# Designing an antibody against a bacterial cupin

The target is a bacterial cupin type-2 domain-containing protein. The site spans strands, loops and a little helix, and mixes nonpolar surface with charged side chains.

Target sequence: MQVTTQETAQQTVVTVRPQEKLATVQHLPYFIGLSAATAGTRGLAMHLVVVPPGGRGEPHVHVGYETGIYILEGRIETRYGPGLAESVINEPGDFVFIPPGVPHQPVNLSATEPARAVIARNDANEADRVVPYDPREASASQ

The binder is an antibody Fv, starting from these heavy and light chains: VH: QVQLQESGPGLVEPSGTLSLTCAVSGGSVNESFFWTWVRQTPGTGLEWIGEIFMLEFDFYNPSLKSRVTISVDKSKNQFSLKLSSVIAADTAAYYCARHDFSKFYYAYWGQGTLVTVSS VL: DIQMTQSPSSLSASVGDRVSITCRASQNINYWLNWYQQKPGKAPKLLINAATKLESGVPSRVSGSGSGTDFTLTISSLQSEDFATYYCQQYRISHNTFGQGTKVEIK

Modelled complex:
């Protein structure tokens, strides 16, 4: 019987204080915020991401969902597109949109300062649909 | 190369506080790694206690969370474990370790130190 | 919490034997699993990360396989230095959990 559970979940404000981190294909520290598991969301995930000094995420693609990013701290070079041939530098206060299917890789350009961002995705269970991307296979890239 | 060394009293009275320090050499506690404590008994094997990342993000085993604190002393290049209200079941070998954020495994461990809770 | 169950809890084998140790997760952990070896009086040593990736310096007779919930560590031809206790460890979620261990003893 799921009708009462669904109605009850929508009537409660849920606060999540990150208590767990999630292993990710991009090999970056993700601190779990909002998801189906933590807050009962149906179409939203939101997490804190840290790119440590000198760090970078692994190249990857998001399958079937959109990603929005808000830069809280630090500077990130976002490499993207086939072969990761394009790039943009994002700074605190920037909003970044990554369409589904676009290969990308975040790179922290500082050897001494972390970069921090909030990410949002329109999929409540998105973590299992991140796919590694090999930029050397540009003819096979998405 | 990073080396980790546990130190602290090997004997703690019941109800007391277990207090251990991990000295870090060949690297800095201020580096972006997870600084971890693990314990081991012959009966229960390896048990993750908790860890701290960037002096800011701490995570604890739910079964120990009410009694445990992990902290960092940057000036001494050390991180520490405190476990309050100890009981006989807290008798174990205690290890400090370093967890690499990008690979999520413990490549560097201390030698371990036995702590006995006297009855 | 993700429970990790290893089997067997111990086994006896001779030099040259092929041995396999299994690890089962209580829920899907994809490939986020490590294998460690521990000898008496020593800290654990990482052998395999990400279920199948052999660490530098680990002999090629050691291999890992599996994904999802079922994982296997295999030693294809046991050597004298392989008598030890082996642990799996999940790291999909930050409350990292270890299997109970498998002791590999000389027959």
């Amino acid at each position: 019987m799921q009708v009462t559970t669904q109605e009850t979940a929508q009537q409660t404000v849920v606060t999540v204080r990150p208590q767990e981190k999630l292993a990710t294909v991009q090999h970056l520290p993700y601190f779990i915020g909002l998801s189906a598991a933590t807050a009962g969301t149906r179409g939203l995930a939101m997490h804190l991401v840290v790119v440590p000094p000198g760090g970078r995420g692994e190249p990857h693609v998001h399958v079937g969902y959109e990603t929005g990013i808000y830069i809280l701290e630090g500077r990130i070079e976002t490499r993207y597109g086939p072969g990761l041939a394009e790039s943009v530098i994002n700074e605190p206060g920037d909003f970044v949109f990554i369409p589904p299917g676009v290969p990308h890789q975040p790179v922290n350009l500082s050897a001494t300062e972390p970069a921090r961002a909030v990410i949002a995705r329109n999929d409540a269970n998105e973590a299992d649909r991140v796919v590694p991307y090999d930029p050397r296979e540009a003819s096979a890239s998405q | 190369q990073v080396q980790l060394q546990e130190s602290g009293p090997g004997l703690v009275e019941p109800s007391g506080t277990l207090s251990l320090t991990c000295a870090v050499s060949g690297g800095s506690v201020n580096e972006s790694f997870f600084w971890t404590w693990v314990r081991q008994t012959p009966g229960t094997g390896l048990e993750w206690i908790g860890e701290i990342f960037m002096l800011e993000f701490d995570f604890y085993n739910p079964s120990l969370k009410s009694r445990v604190t992990i902290s960092v002393d940057k000036s001494k290049n050390q991180f520490s474990l405190k476990l309050s209200s100890v009981i006989a079941a807290d008798t174990a070998a205690y290890y400090c370790a370093r967890h690499d954020f990008s690979k999520f495994y413990y490549a560097y461990w201390g030698q371990g130190t036995l702590v006995t809770v006297s009855s | 919490d993700i429970q990790m169950t290893q089997s067997p809890s111990s086994l006896s084998a001779s030099v040259g034997d092929r041995v396999s140790i299994t690890c089962r997760a209580s829920q899907n952990i994809n490939y986020w699993l490590n294998w460690y070896q521990q000898k008496p009086g020593k800290a654990p040593k990482l052998l395999i990360n990400a279920a199948t990736k052999l660490e530098s310096g680990v002999p090629s007779r050691v291999s890992g396989s599996g994904s999802g919930t079922d994982f296997t560590l295999t030693i294809s031809s046991l050597q004298s230095e392989d008598f030890a206790t082996y642990y799996c460890q999940q790291y999909r979620i930050s409350h990292n959990t270890f299997g109970q261990g498998t002791k590999v003893e000389i027959k």

Numbering is sequential along each chain and follows no antibody scheme. All structures and binding outcomes here are computed, not measured.

At the outset, the heavy chain meets target K21, P29, F31, V50, P52 and R116, among others, while the light chain lies along target E20 to V25 and reaches D128. Each round makes its swaps in the parent sequence, the best design so far.

## Heavy CDR2, heavy CDR3 and light CDR3

Could heavy F53V + F59K cost the binder some of its grip? Yes, the predicted grip loosens greatly. In the parent, heavy F53 rests against target P29 and F31, and heavy F59 against target Q19, E20 and F31. The variant cannot be placed reliably, so its contacts are unknown. Stripping aromatic cover from target F31 is a plausible cause, though neither swap can be blamed alone.

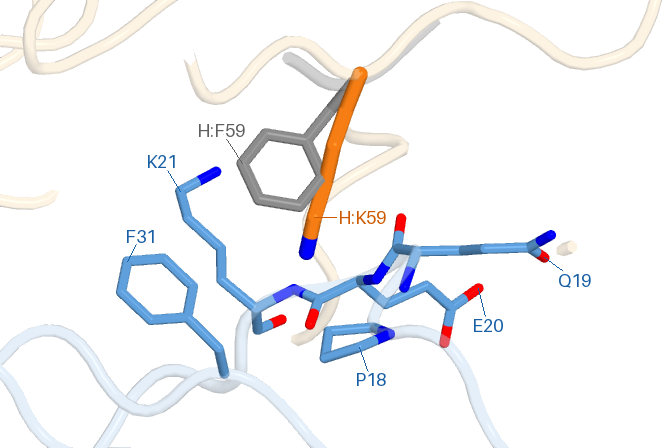
Heavy F59K is overlaid on the parent's pose near target Q19, E20, K21 and F31, with the old side chain gray, the new one orange and target residues blue. Dashes in these pictures mark polar contacts in a single prediction; the text follows the consensus of the predictions, so the two can differ.

Would light Y91A leave the antibody binding any differently? Yes, it is predicted to bind far more strongly. The tyrosine lies against target A23, which alanine only grazes. Elsewhere, light N96 gains a hydrogen bond to target K21, heavy F59 reaches the same lysine, and heavy F104 meets target P29. Heavy F53 loses that proline, and light S94 loses target E20. The swap may let neighboring loops settle better, and it joins the parent sequence.

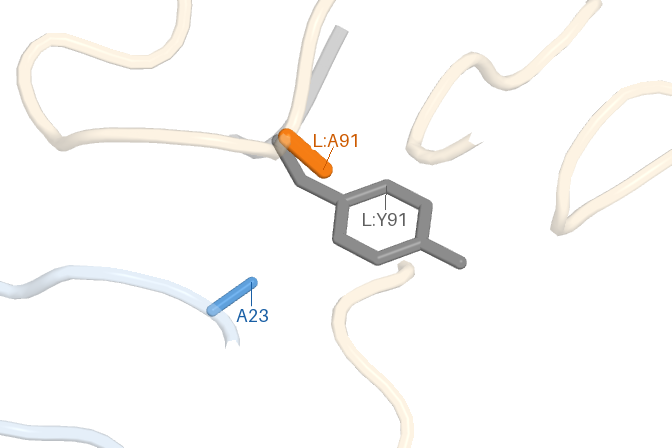
Light Y91A is shown beside target A23.

What does heavy E56R do to the interaction? It loosens the modelled interaction. The glutamate forms a salt bridge with target R116. Arginine finds a different partner, target E73, but brings its positive charge close to target R116. The new bridge apparently cannot repay the lost one and the repulsion, so glutamate stays.

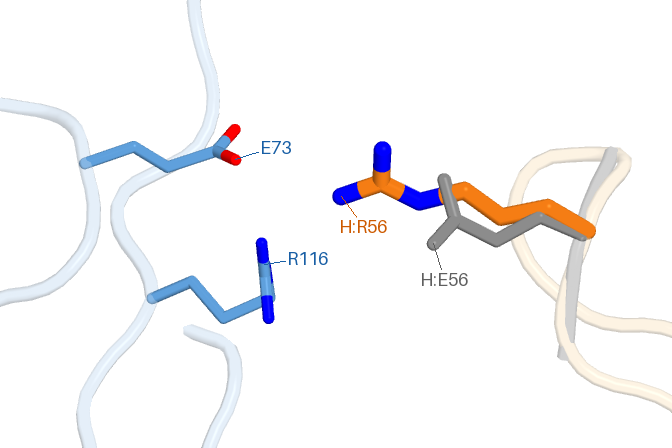
Heavy E56R is shown with target E73 and R116.

Could heavy F104L + light I93L weaken the binder's hold? Yes, the computed hold is far weaker. Heavy F104 spans target A23, H27 and P29, whereas leucine keeps only A23. Light I93 sits against target E20 and I32, which its replacement merely brushes. Heavy F59, heavy F101 and light W32 also lose contacts. Both swaps preserve nonpolar character, which suggests that shape matters at one or both positions. Neither is kept.

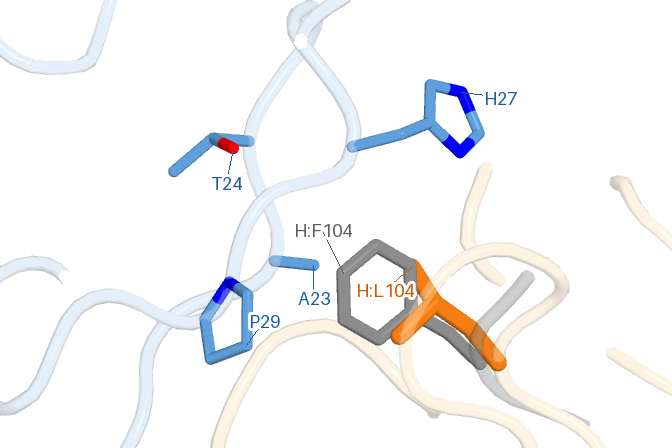
Heavy F104L is shown among target A23, T24, H27 and P29.

Would heavy F57Y + light N96Y bind any differently from the parent sequence? Yes, more strongly, by prediction. Heavy Y57 keeps the ring against target F31 and V50, gives up L48, and now hydrogen-bonds to target R116. Light Y96 retains the hydrogen bond to target K21 and also lies against that residue, while heavy H99 gains a hydrogen bond to it.

Tyrosine offers both a flat surface and a polar tip, which may suit these long, charged side chains. The credit cannot be divided between the swaps, and both are carried forward.

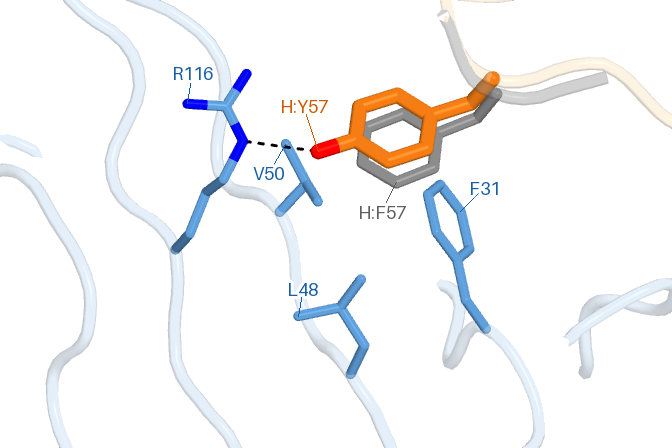
Heavy F57Y is shown with target F31, L48, V50 and R116.

## Around the target strand from E20 to L22

What do heavy E31G + light S94T do to the interaction? Nothing notable; it is predicted to hold. Heavy position 31 has no lasting target contact with either residue. Light T94 preserves serine's hydrogen bonds to the backbone of target K21 and adds some packing there, while heavy F101 reaches target V50. The added contact brings no evident benefit, and the parent stands.

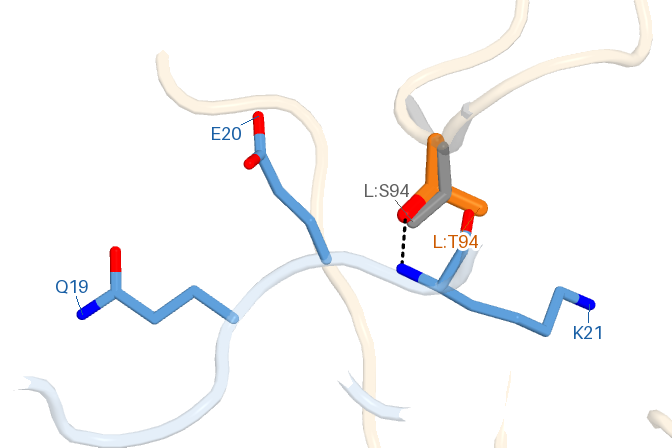
Light S94T is shown alongside target Q19, E20 and K21.

Could heavy H99E cost the binder some grip? No, the modelled grip stays as before. A hydrogen bond to target K21 becomes a salt bridge. That lysine already pairs with heavy E51, so another acid may gain little once the cost of shedding its water is paid. Histidine stays.

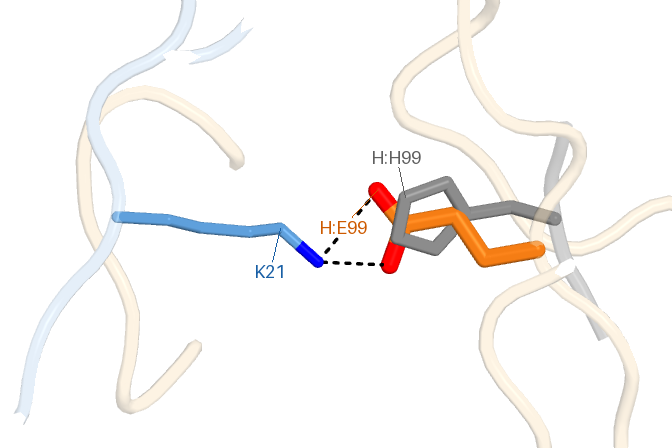
Heavy H99E is shown next to target K21.

Would light I93Y change how the antibody binds? No, predicted binding is essentially the same. Isoleucine touches target E20 and I32, while tyrosine touches target L22 and I32. This looks like an even trade at a position with room for a larger side chain, and the swap is not adopted.

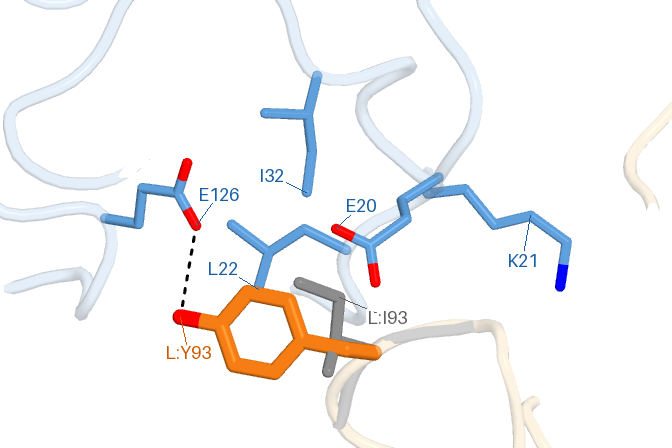
Light I93Y is shown with target E20, K21, L22, I32 and E126.

What does light A91F do to the interaction? Nothing notable; the computed interaction holds. Like alanine, phenylalanine only skims target A23, although heavy E51 gains packing against target K21 and heavy F104 against target T24. Since a ring is tolerated, bulk alone is unlikely to explain the earlier gain from removing tyrosine. Its hydroxyl may have been the trouble, but the parent has also changed since then. Alanine remains.

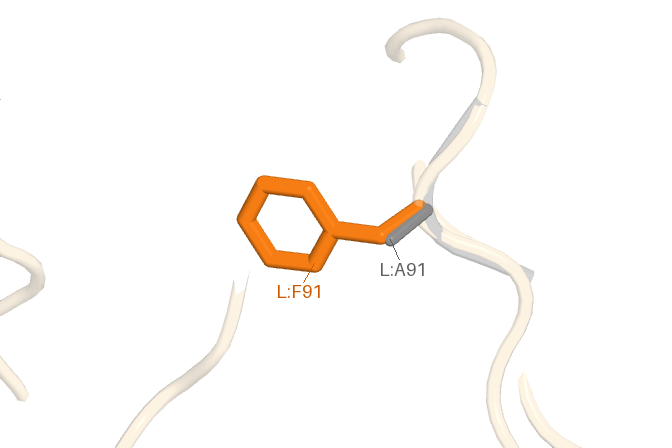
Light A91F is shown with no target residue near enough to draw.

Could heavy E51D + light R92I loosen the grip? No, it is expected to stay much as it was. The shorter acid still bridges to target K21. Light position 92 bonds to target A23 backbone to backbone, which isoleucine can do as well. Heavy H99 and light Y96 lose their hydrogen bonds to target K21, heavy M54 leaves target P52, and heavy Y57 gains target L48. Those hydrogen bonds thus seem dispensable in this setting. The parent is retained.

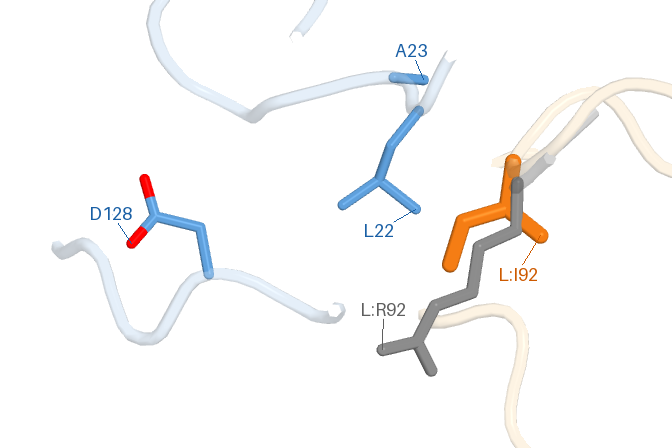
Light R92I is shown near target L22, A23 and D128.

Would heavy Y57F + light Y96L bind any differently from the parent sequence? Yes, the prediction is for weaker binding. Heavy F57 regains target L48 but cannot hydrogen-bond to target R116. Light L96 scarcely reaches target K21, losing tyrosine's packing and hydrogen bond, and heavy H99 lets go of the lysine too. This again favors the tyrosines, which stay, without showing which matters more.

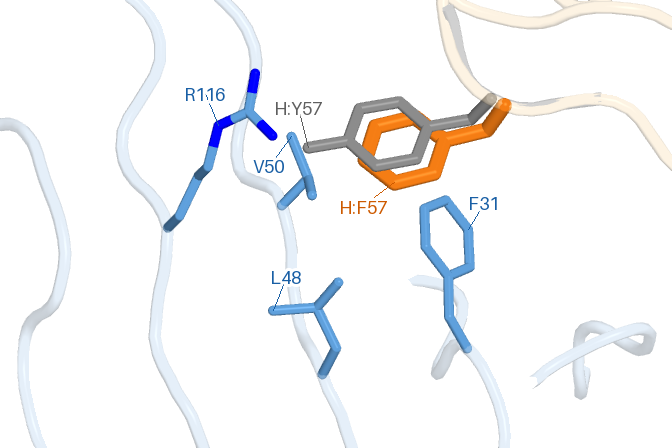
Heavy Y57F is shown with target F31, L48, V50 and R116.

What do light R92Y + Y96R do to the interaction? They loosen the predicted interaction severely. In the parent, light R92 bonds to the backbone of target A23 and light Y96 engages target K21. The variant yields no trustworthy arrangement to compare. Because position 92 has already accepted isoleucine, suspicion falls on placing arginine beside the target's lysine, although a poor fit of light Y92 remains possible. Both swaps are dropped.

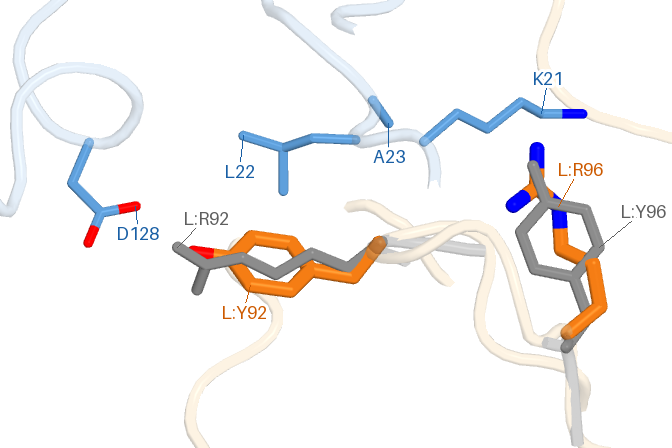
Light R92Y + Y96R are overlaid on the parent's pose with target K21, L22, A23 and D128.

## Around the target loops at P29 and P52

Could heavy F34L + light N30L cost the binder some of its grip? Yes, it is predicted to lose a great deal. Heavy F34 lies against target K21 and P29, and light N30 hydrogen-bonds to target D128. The variant's placement is too uncertain to read contacts from. Leucine supplies neither a broad ring nor a polar group, so either loss could matter. The parent is unchanged.

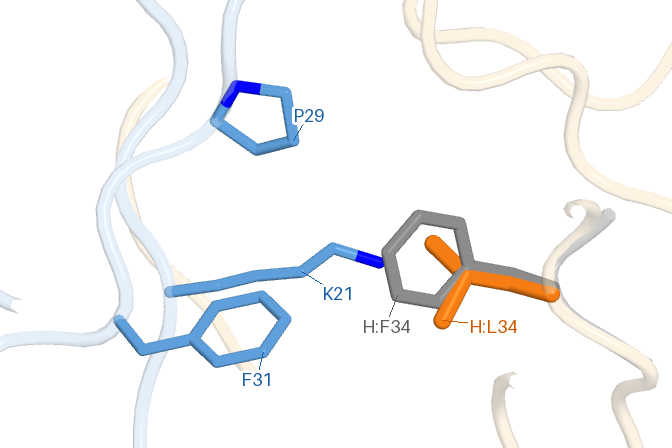
Heavy F34L is overlaid on the parent's pose near target K21, P29 and F31.

Would heavy M54I + F104Y leave binding any different? Yes, modelled binding is weaker. Methionine reaches target V50, P52 and P114, while the shorter, branched isoleucine makes no consistent contact. Heavy Y104 keeps the ring's contacts and adds a hydrogen bond to the backbone of target T24. Among other shifts, heavy F34 loses target P29 and heavy F53 loses target P52. Lost nonpolar packing may outweigh the new bond, though neither swap is tested alone, and neither is kept.

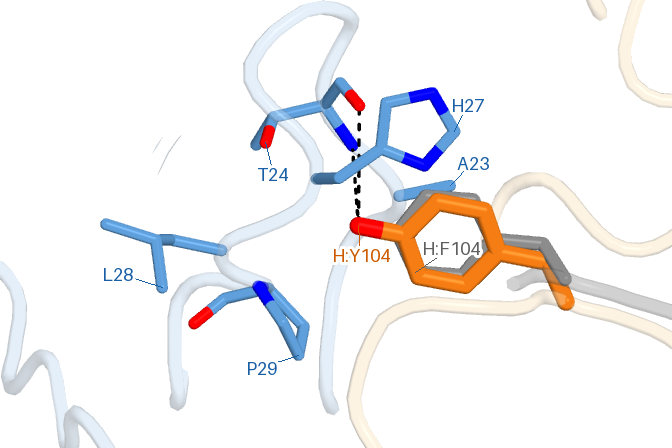
Heavy F104Y is shown among target A23, T24, H27, L28 and P29.

What do heavy F101P + light W32V do to the interaction? They loosen it, by prediction. Heavy F101 covers target L28, P29, P52 and G55, of which proline retains only P29. Light W32 covers target A23, T24 and H27, of which valine retains only A23. Heavy F53 and M54 also slip off target P52. Smaller side chains probably cannot span these loops as the rings do, so the parent keeps its place.

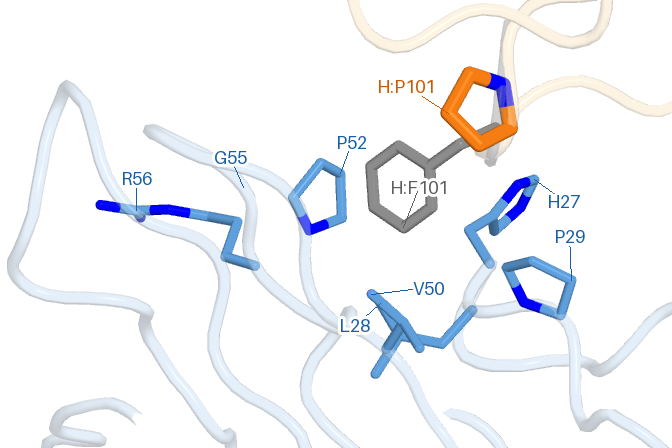
Heavy F101P is shown with target L28, P29, P52, G55 and their neighbors.

## The whole interface

The best design carries heavy F57Y + light Y91A + light N96Y. It is predicted to bind far better than the start, and its interface is modelled with confidence.

Final sequences: VH: QVQLQESGPGLVEPSGTLSLTCAVSGGSVNESFFWTWVRQTPGTGLEWIGEIFMLEYDFYNPSLKSRVTISVDKSKNQFSLKLSSVIAADTAAYYCARHDFSKFYYAYWGQGTLVTVSS VL: DIQMTQSPSSLSASVGDRVSITCRASQNINYWLNWYQQKPGKAPKLLINAATKLESGVPSRVSGSGSGTDFTLTISSLQSEDFATYYCQQARISHYTFGQGTKVEIK

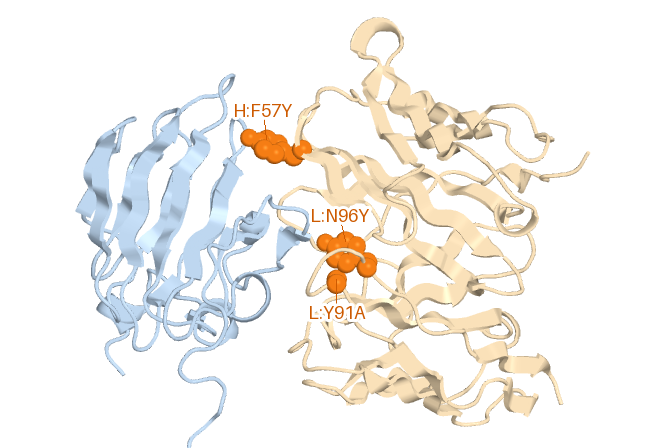
The final complex shows the target in pale blue and the binder in pale orange, with side chains that differ from the start as orange spheres.

The predictions favor a binder that surrounds target K21 with an acid at heavy 51 and rings at heavy 34, heavy 59 and light 96. At target R116, they favor glutamate at heavy 56. Tyrosines at heavy 57 and light 96, tested only together, suit these basic residues. Light 92 and 94 hold the target's backbone and tolerate some side-chain change, while light N30 offers target D128 a polar partner.

Across target A23 to F31 and around V50 and P52, the predictions favor broad or long side chains: phenylalanines at heavy 53, 101 and 104, methionine at heavy 54 and tryptophan at light 32. This evidence comes from paired swaps, so individual contributions are uncertain. Light 93 accepts isoleucine or tyrosine, and light 91 accepts alanine or phenylalanine.

The predictions argue against tyrosine at light 91, against shrinking the other contacting rings, and against positive charge beside target K21 or R116.